# Tuning an antibody Fv against a PqqD family protein

The target was an HPr-rel-A system PqqD family protein from Candidatus Accumulibacter.

Target sequence: MSDSGEGAEILISTPAAGSLRWQQWDEVYLVYQASSAETHVFNDTTALILRCLEHGPQSLTAVRSWTETALGVEQGQLATDHFAFAVGRLEELGLVDSLEQALATQ

Starting Fv, numbered sequentially along each chain: VH: QVQLQESGPGLVKPSQTLSLTCSFSGFSFDRLFDRLGWIRQPSGKGLEWLAHITYRGRKAYNPSLKSRLTISKDTSKNQVSLKITSVTAADTAVYFCAHVDVATLSQDYWGQGTLVTVSS VL: DIQMTQSTSSLSASVGDRVTITCRASQSIYKWLNWYQQKPGKAVKLLIYYASSLQSGVPSRFSGSGSGTDYTLTISSLQQEDFATYFCQQIFSRTMTFGQGTKLEIK

A model of the two together, with the target as the first chain:
Amino acid sequence: MSDSGEGAEILISTPAAGSLRWQQWDEVYLVYQASSAETHVFNDTTALILRCLEHGPQSLTAVRSWTETALGVEQGQLATDHFAFAVGRLEELGLVDSLEQALATQ
Amino acid sequence: QVQLQESGPGLVKPSQTLSLTCSFSGFSFDRLFDRLGWIRQPSGKGLEWLAHITYRGRKAYNPSLKSRLTISKDTSKNQVSLKITSVTAADTAVYFCAHVDVATLSQDYWGQGTLVTVSS
Amino acid sequence: DIQMTQSTSSLSASVGDRVTITCRASQSIYKWLNWYQQKPGKAVKLLIYYASSLQSGVPSRFSGSGSGTDYTLTISSLQQEDFATYFCQQIFSRTMTFGQGTKLEIK
Repeated sequence: MSDSGEGAEILISTPAAGSLRWQQWDEVYLVYQASSAETHVFNDTTALILRCLEHGPQSLTAVRSWTETALGVEQGQLATDHFAFAVGRLEELGLVDSLEQALATQ
Repeated sequence: QVQLQESGPGLVKPSQTLSLTCSFSGFSFDRLFDRLGWIRQPSGKGLEWLAHITYRGRKAYNPSLKSRLTISKDTSKNQVSLKITSVTAADTAVYFCAHVDVATLSQDYWGQGTLVTVSS
Repeated sequence: DIQMTQSTSSLSASVGDRVTITCRASQSIYKWLNWYQQKPGKAVKLLIYYASSLQSGVPSRFSGSGSGTDYTLTISSLQQEDFATYFCQQIFSRTMTFGQGTKLEIK
């Protein structure tokens, strides 16, 4: 049992898990969000962040690292400001929430 | 339906280059999430991941073998190839081609494998 | 490079037993781990993906769990056809390494 009890890592999640429909178009991704009836256009990085979260909540560290894996680049090569911008855009669109907020609503 | 089939030389002499080809069908290998790669298994031993290549051509290699490995793709022929230089008896193994979709994960397909023996 | 360790290389069990196979990563892999089954002379088969998700067509007696560095595959009631070697694989990093394998022998 290694329940450290620390919520030191900030977790993010997507409320749209299981309800997104994806279509790759050349260098971009069309993502239909049924709940809002909106279609979004995302680049590789933003699409991968959201795909990661479809498996469940993850820390920012884990999401960044897995996105690097999925992009096929070495760990640390995804610029921090690019990653932060993509997460922030997803938050503005309502596609990403912090886990602390999600826990409060249960 | 996804199909992967390995082909190789069967027998290779020490110090030569081993060349393997994976022919695939049932998908186009043009999605961000697709990986094609190679795994080997010496007789009676475990699975050793060797390399994979992405749809955009980015490559990853097993660090202990990196200097000897080259992975490549030819999407017009629906093929992914692996070369291993300077082979020794330690390279004798069954070689598998495998596909994984890193986004869904449940789309994980393996070929049946092809035996390569390094012998003089 | 993330190293995967299956500390038990071989174990024996009887039909009906509950069997647990463990896998440890050298660093956190955040559930990006698959379990595979390999029977002699047969193709490698995915059993569990993302640590705990059961692949289509895999019997429900198989389950996976874990987080961080420690992961387990459980067979709740061992059957004759479950004699095989079981491998974990991390897919968190680009170098998608396997554990050494655990051979399960049915007695």

Every structure and outcome here was predicted by computer, and no binding was measured.

## 1. Heavy-chain A103G

Heavy-chain Ala103 rested against target Arg51, and its backbone hydrogen-bonded to target His55. Glycine brought a large predicted loss. The mutant could not be placed reliably, perhaps because glycine removed a contact and loosened CDR-H3.

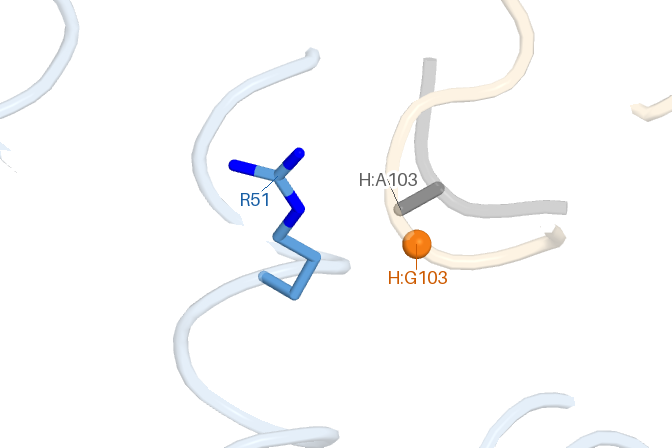
Heavy-chain A103G beside target Arg51, with the old side chain gray, the new orange and the target blue. The close-ups each come from a single predicted structure, whose polar contacts are dashed; the description keeps to bonds found in a majority of the models.

## 2. Light-chain Y30D

Light-chain Tyr30 touched target Ala62 and made a backbone hydrogen bond to target Gln58. Aspartate was predicted to be very harmful. No dependable binding mode emerged, suggesting that negative charge suited this spot poorly.

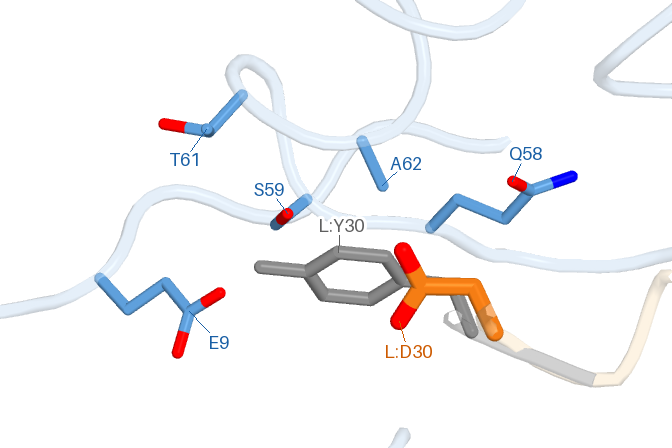
Light-chain Y30D near target Gln58 and Ala62.

## 3. Light-chain W32P

Light-chain Trp32 lay against target Cys52, His55 and Trp66. The predicted loss was large, and the mutant's placement uncertain. Proline removed the aromatic surface and may have distorted CDR-L1.

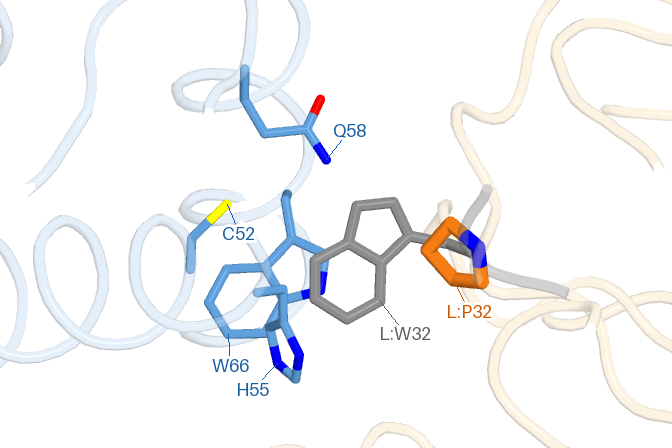
Light-chain W32P with target Cys52, His55 and Trp66.

## 4. Heavy-chain R35Q

Heavy-chain Arg35 hydrogen-bonded to the target backbone at Thr69 and Ala70, and leaned on the latter. Glutamine gave a large predicted gain, and this mutant became the parent sequence. The new residue only grazed that pair, so its contacts did not explain the gain. Possibly arginine's bulk or charge had been costly to bury.

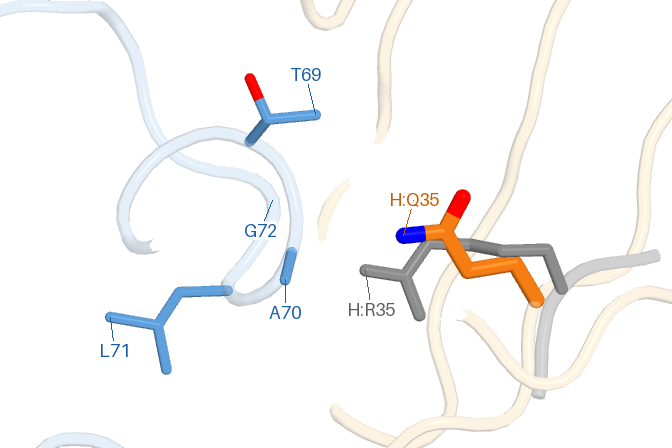
Heavy-chain R35Q beside target Thr69 and Ala70.

## 5. Light-chain F92D

Light-chain Phe92 covered Ala62, Ser65 and Trp66 on a target helix. Aspartate was predicted to be severely harmful. The complex became poorly defined, probably because a charge had replaced a ring on a largely nonpolar patch.

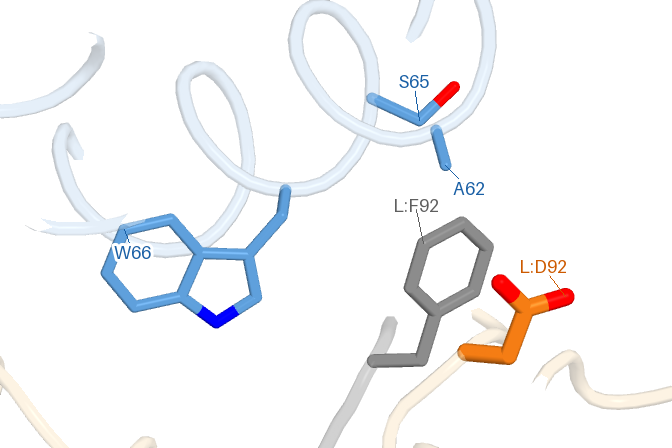
Light-chain F92D, overlaid on the earlier pose, with target Ala62, Ser65 and Trp66.

## 6. Light-chain Y30H

Histidine replaced the tyrosine contacting target Gln58 and Ala62. The change was predicted to be harmless, but was not kept. Histidine still touched target Ala62, while light-chain Trp32 picked up a hydrogen bond to target Gln58, plausibly offsetting the one lost.

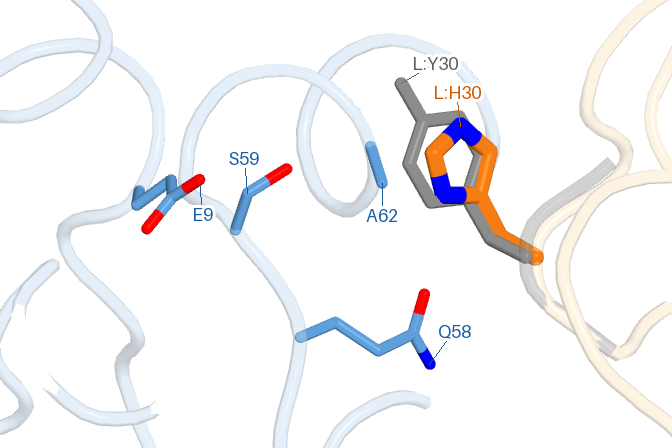
Light-chain Y30H near target Gln58 and Ala62.

## 7. Heavy-chain D30N/L32V, light-chain Y30F/R94N

Heavy-chain Asp30 and Leu32 met the target around Gln24, light-chain Tyr30 touched target Gln58 and Ala62, and light-chain Arg94 formed a salt bridge with target Glu74. Together the changes produced a large predicted loss. Valine shifted toward target Asp44 and Leu48, and both the salt bridge and the bond to target Gln58 disappeared. No single change could be blamed.

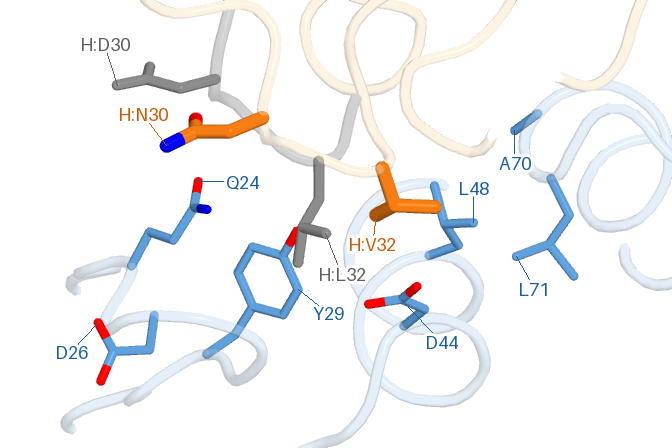
Heavy-chain D30N/L32V with target Gln24, Tyr29, Asp44 and Leu48.

## 8. Heavy-chain L32G

Heavy-chain Leu32 nestled among target Gln24, Glu27 and Tyr29. A large predicted loss followed. Glycine kept a backbone bond to target Gln24, but heavy-chain Asp30 lost its own. In this parent sequence, leucine's packing may have steadied the loop.

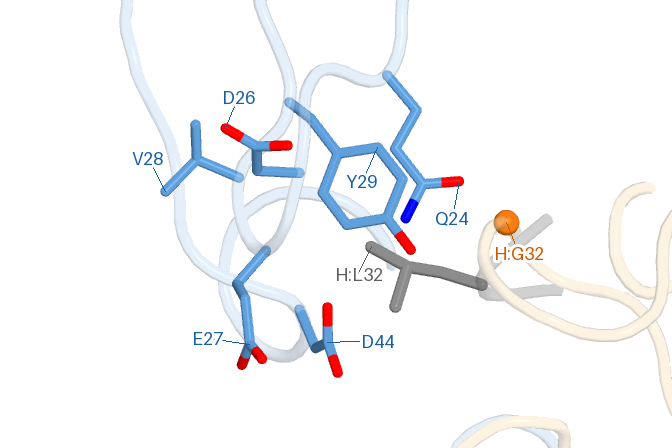
Heavy-chain L32G among target Gln24, Glu27 and Tyr29.

## 9. Heavy-chain R56S/L105I, light-chain F92L/R94G

Heavy-chain Arg56 paired with target Glu27 and Asp44, and heavy-chain Leu105 touched target His55. Light-chain Phe92 and Arg94 reached target Trp66 and Glu74, respectively. The combination was predicted to be harmful. Both arginines' salt bridges vanished and the new leucine missed target Trp66, although isoleucine reached it. The individual effects could not be separated.

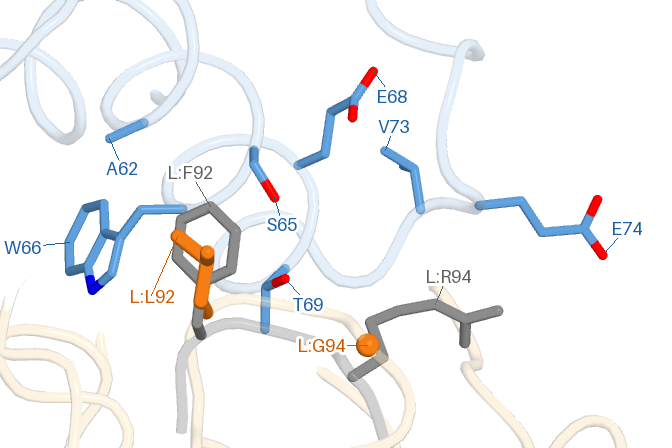
Light-chain F92L/R94G with target Ser65, Trp66, Thr69 and Glu74.

## 10. Heavy-chain T104W

Heavy-chain Thr104 only brushed target Arg51 and His55. Tryptophan caused a large predicted loss and left no credible arrangement of the complex. There was probably too little room for its rings.

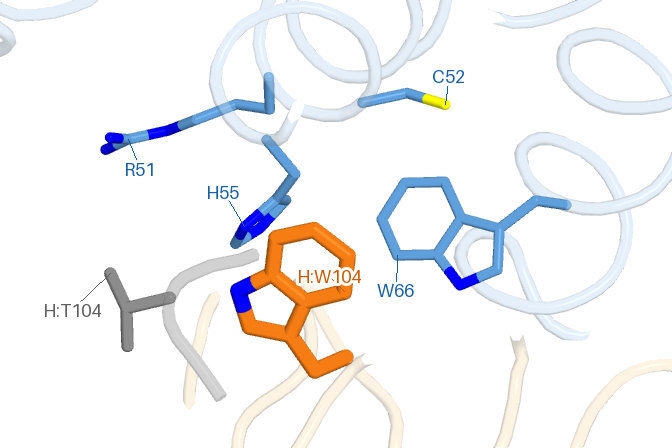
Heavy-chain T104W, overlaid on the earlier pose, near target Arg51 and His55.

## 11. Heavy-chain L105Q

Heavy-chain Leu105 sat against target His55. Glutamine was predicted to be strongly harmful. It hydrogen-bonded to target Trp66 instead, the binder shifted, and heavy-chain Leu32 lost hold of target Gln24. One new polar contact apparently could not repay the wider disturbance.

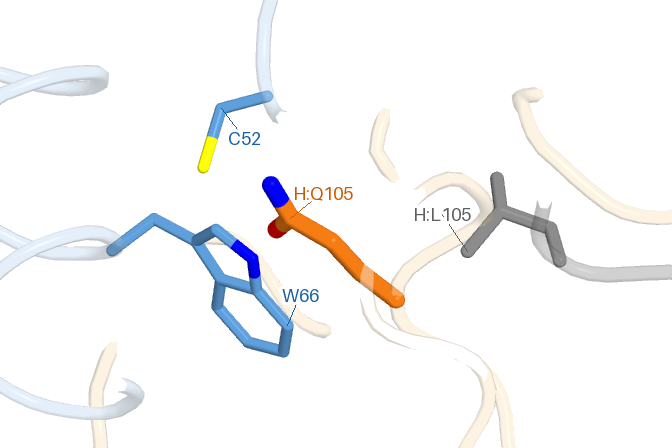
Heavy-chain L105Q near target Cys52 and Trp66, with the old binder overlaid on the new pose.

## 12. Heavy-chain V102M

Heavy-chain Val102 touched target Ala70. Methionine was predicted to be helpful and entered the parent sequence. It spanned target Trp66 and Ala70, while heavy-chain Gln35 gained hydrogen bonds to the target backbone at Thr69 and Ala70. The longer, flexible side chain likely filled this nonpolar space better.

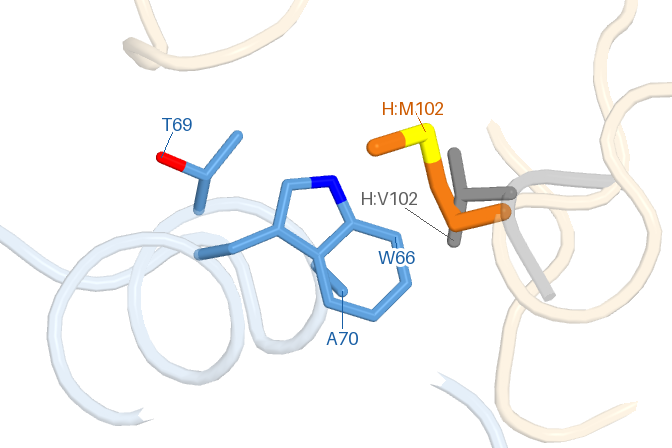
Heavy-chain V102M with target Trp66, Thr69 and Ala70.

## 13. Light-chain W32F

Phenylalanine replaced the tryptophan lying on target Cys52, His55 and Trp66. The predicted effect was neutral, and the parent sequence stood. The smaller ring lost target His55 but kept the other two contacts, which apparently sufficed.

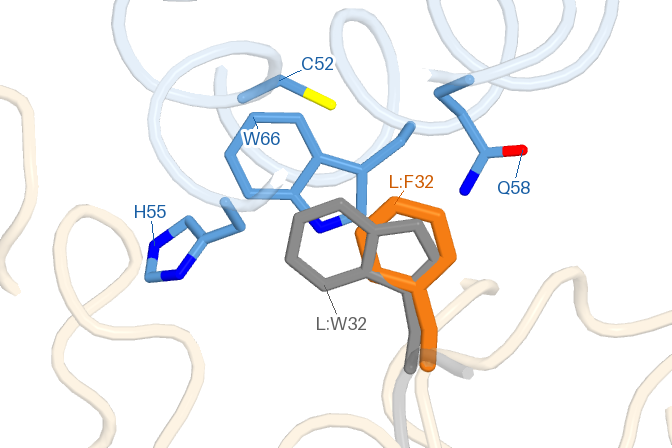
Light-chain W32F beside target Cys52, His55 and Trp66.

## 14. Heavy-chain L32G/R58N/D108N, light-chain W32H

Heavy-chain Leu32 packed around target Gln24 and Tyr29, heavy-chain Arg58 lay along target Leu71 to Val73, and heavy-chain Asp108 had no lasting contact. Light-chain Trp32 met target Cys52, His55 and Trp66. The set was predicted to be harmless, but was not adopted.

Heavy-chain Asn58 retained a hydrogen bond to the backbone of target Leu71, histidine bonded to target Trp66, and glycine made little contact. Why L32G was tolerated here but not in mutant 8 was unclear; the accompanying changes or the newer parent sequence may have compensated.

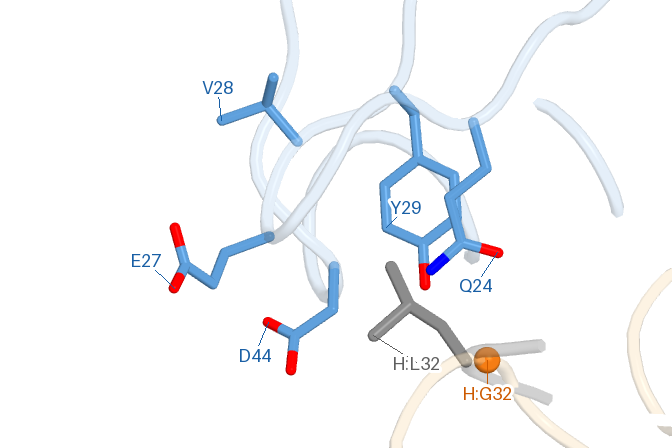
Heavy-chain L32G near target Gln24 and Tyr29.

## 15. Heavy-chain D30E/L32F/R58E, light-chain R94A

Heavy-chain Asp30 and Leu32 made backbone bonds to target Gln24, heavy-chain Arg58 bonded to the backbone of target Leu71, and light-chain Arg94 paired with target Glu74. The result was a predicted loss. Phenylalanine added a contact with target Asp44, but the Leu71 bond, the salt bridge and the light-chain arginine's packing were gone. A looser hold on that target loop may have mattered, though no change was isolated.

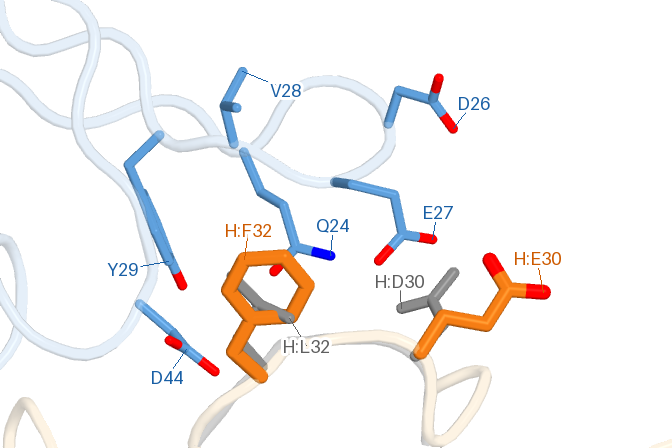
Heavy-chain D30E/L32F with target Gln24, Tyr29 and Asp44.

## 16. Heavy-chain Y55L/R56N, light-chain Y30A/W32F

Heavy-chain Tyr55 hydrogen-bonded to target Glu27, and heavy-chain Arg56 formed salt bridges with target Glu27 and Asp44. Light-chain Tyr30 touched target Gln58 and Ala62, and light-chain Trp32 met target Cys52, His55 and Trp66. The combination gave a predicted gain and was carried forward.

Neither new heavy-chain residue held a steady contact. Alanine kept the backbone bond to target Gln58, and phenylalanine stayed on target Cys52 and Trp66. These contacts did not explain the gain, nor could one change take the credit.

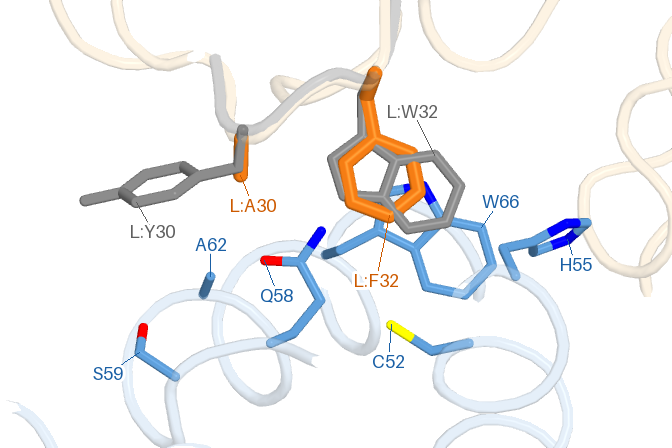
Light-chain Y30A/W32F with target Cys52, Gln58, Ala62 and Trp66.

## The resulting design

Mutant 16 was the best overall, a large predicted gain over the start. It carried heavy-chain R35Q/Y55L/R56N/V102M and light-chain Y30A/W32F.

Final sequence: VH: QVQLQESGPGLVKPSQTLSLTCSFSGFSFDRLFDQLGWIRQPSGKGLEWLAHITLNGRKAYNPSLKSRLTISKDTSKNQVSLKITSVTAADTAVYFCAHVDMATLSQDYWGQGTLVTVSS VL: DIQMTQSTSSLSASVGDRVTITCRASQSIAKFLNWYQQKPGKAVKLLIYYASSLQSGVPSRFSGSGSGTDYTLTISSLQQEDFATYFCQQIFSRTMTFGQGTKLEIK

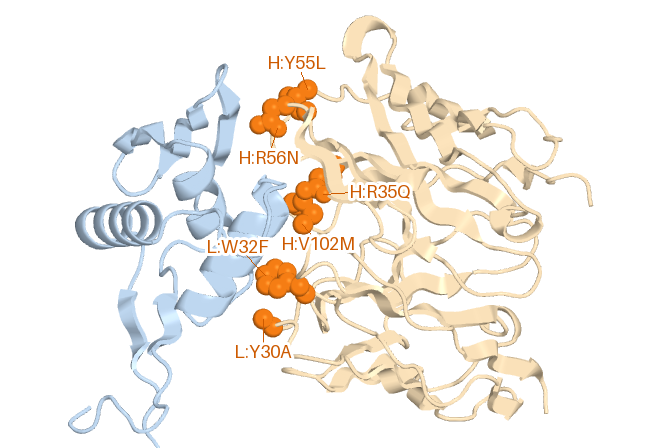
The final complex, with the target pale blue, the binder pale orange and the changed side chains as orange spheres.

## What this target wants from a binder

The predictions favored nonpolar cover for the target helices around Cys52, His55, Trp66 and Ala70. That meant aromatic rings at light-chain 32 and 92, methionine at heavy-chain 102, alanine at heavy-chain 103 and leucine at heavy-chain 105. At heavy-chain 35, they strongly preferred neutral glutamine to arginine.

Elsewhere, the favored design kept heavy-chain Leu32 against target Gln24 and Tyr29, and heavy-chain Arg58 and light-chain Arg94 along the target loop from Leu71 to Glu74. The need for that leucine depended on context, and both arginines were changed only in combinations. The light-chain Tyr30 ring and the heavy-chain Arg56 salt bridges were dispensable in the final combination.

Among single changes, the predictions argued against aspartate at light-chain 30 or 92, proline at light-chain 32, glycine at heavy-chain 32 or 103, tryptophan at heavy-chain 104 and glutamine at heavy-chain 105.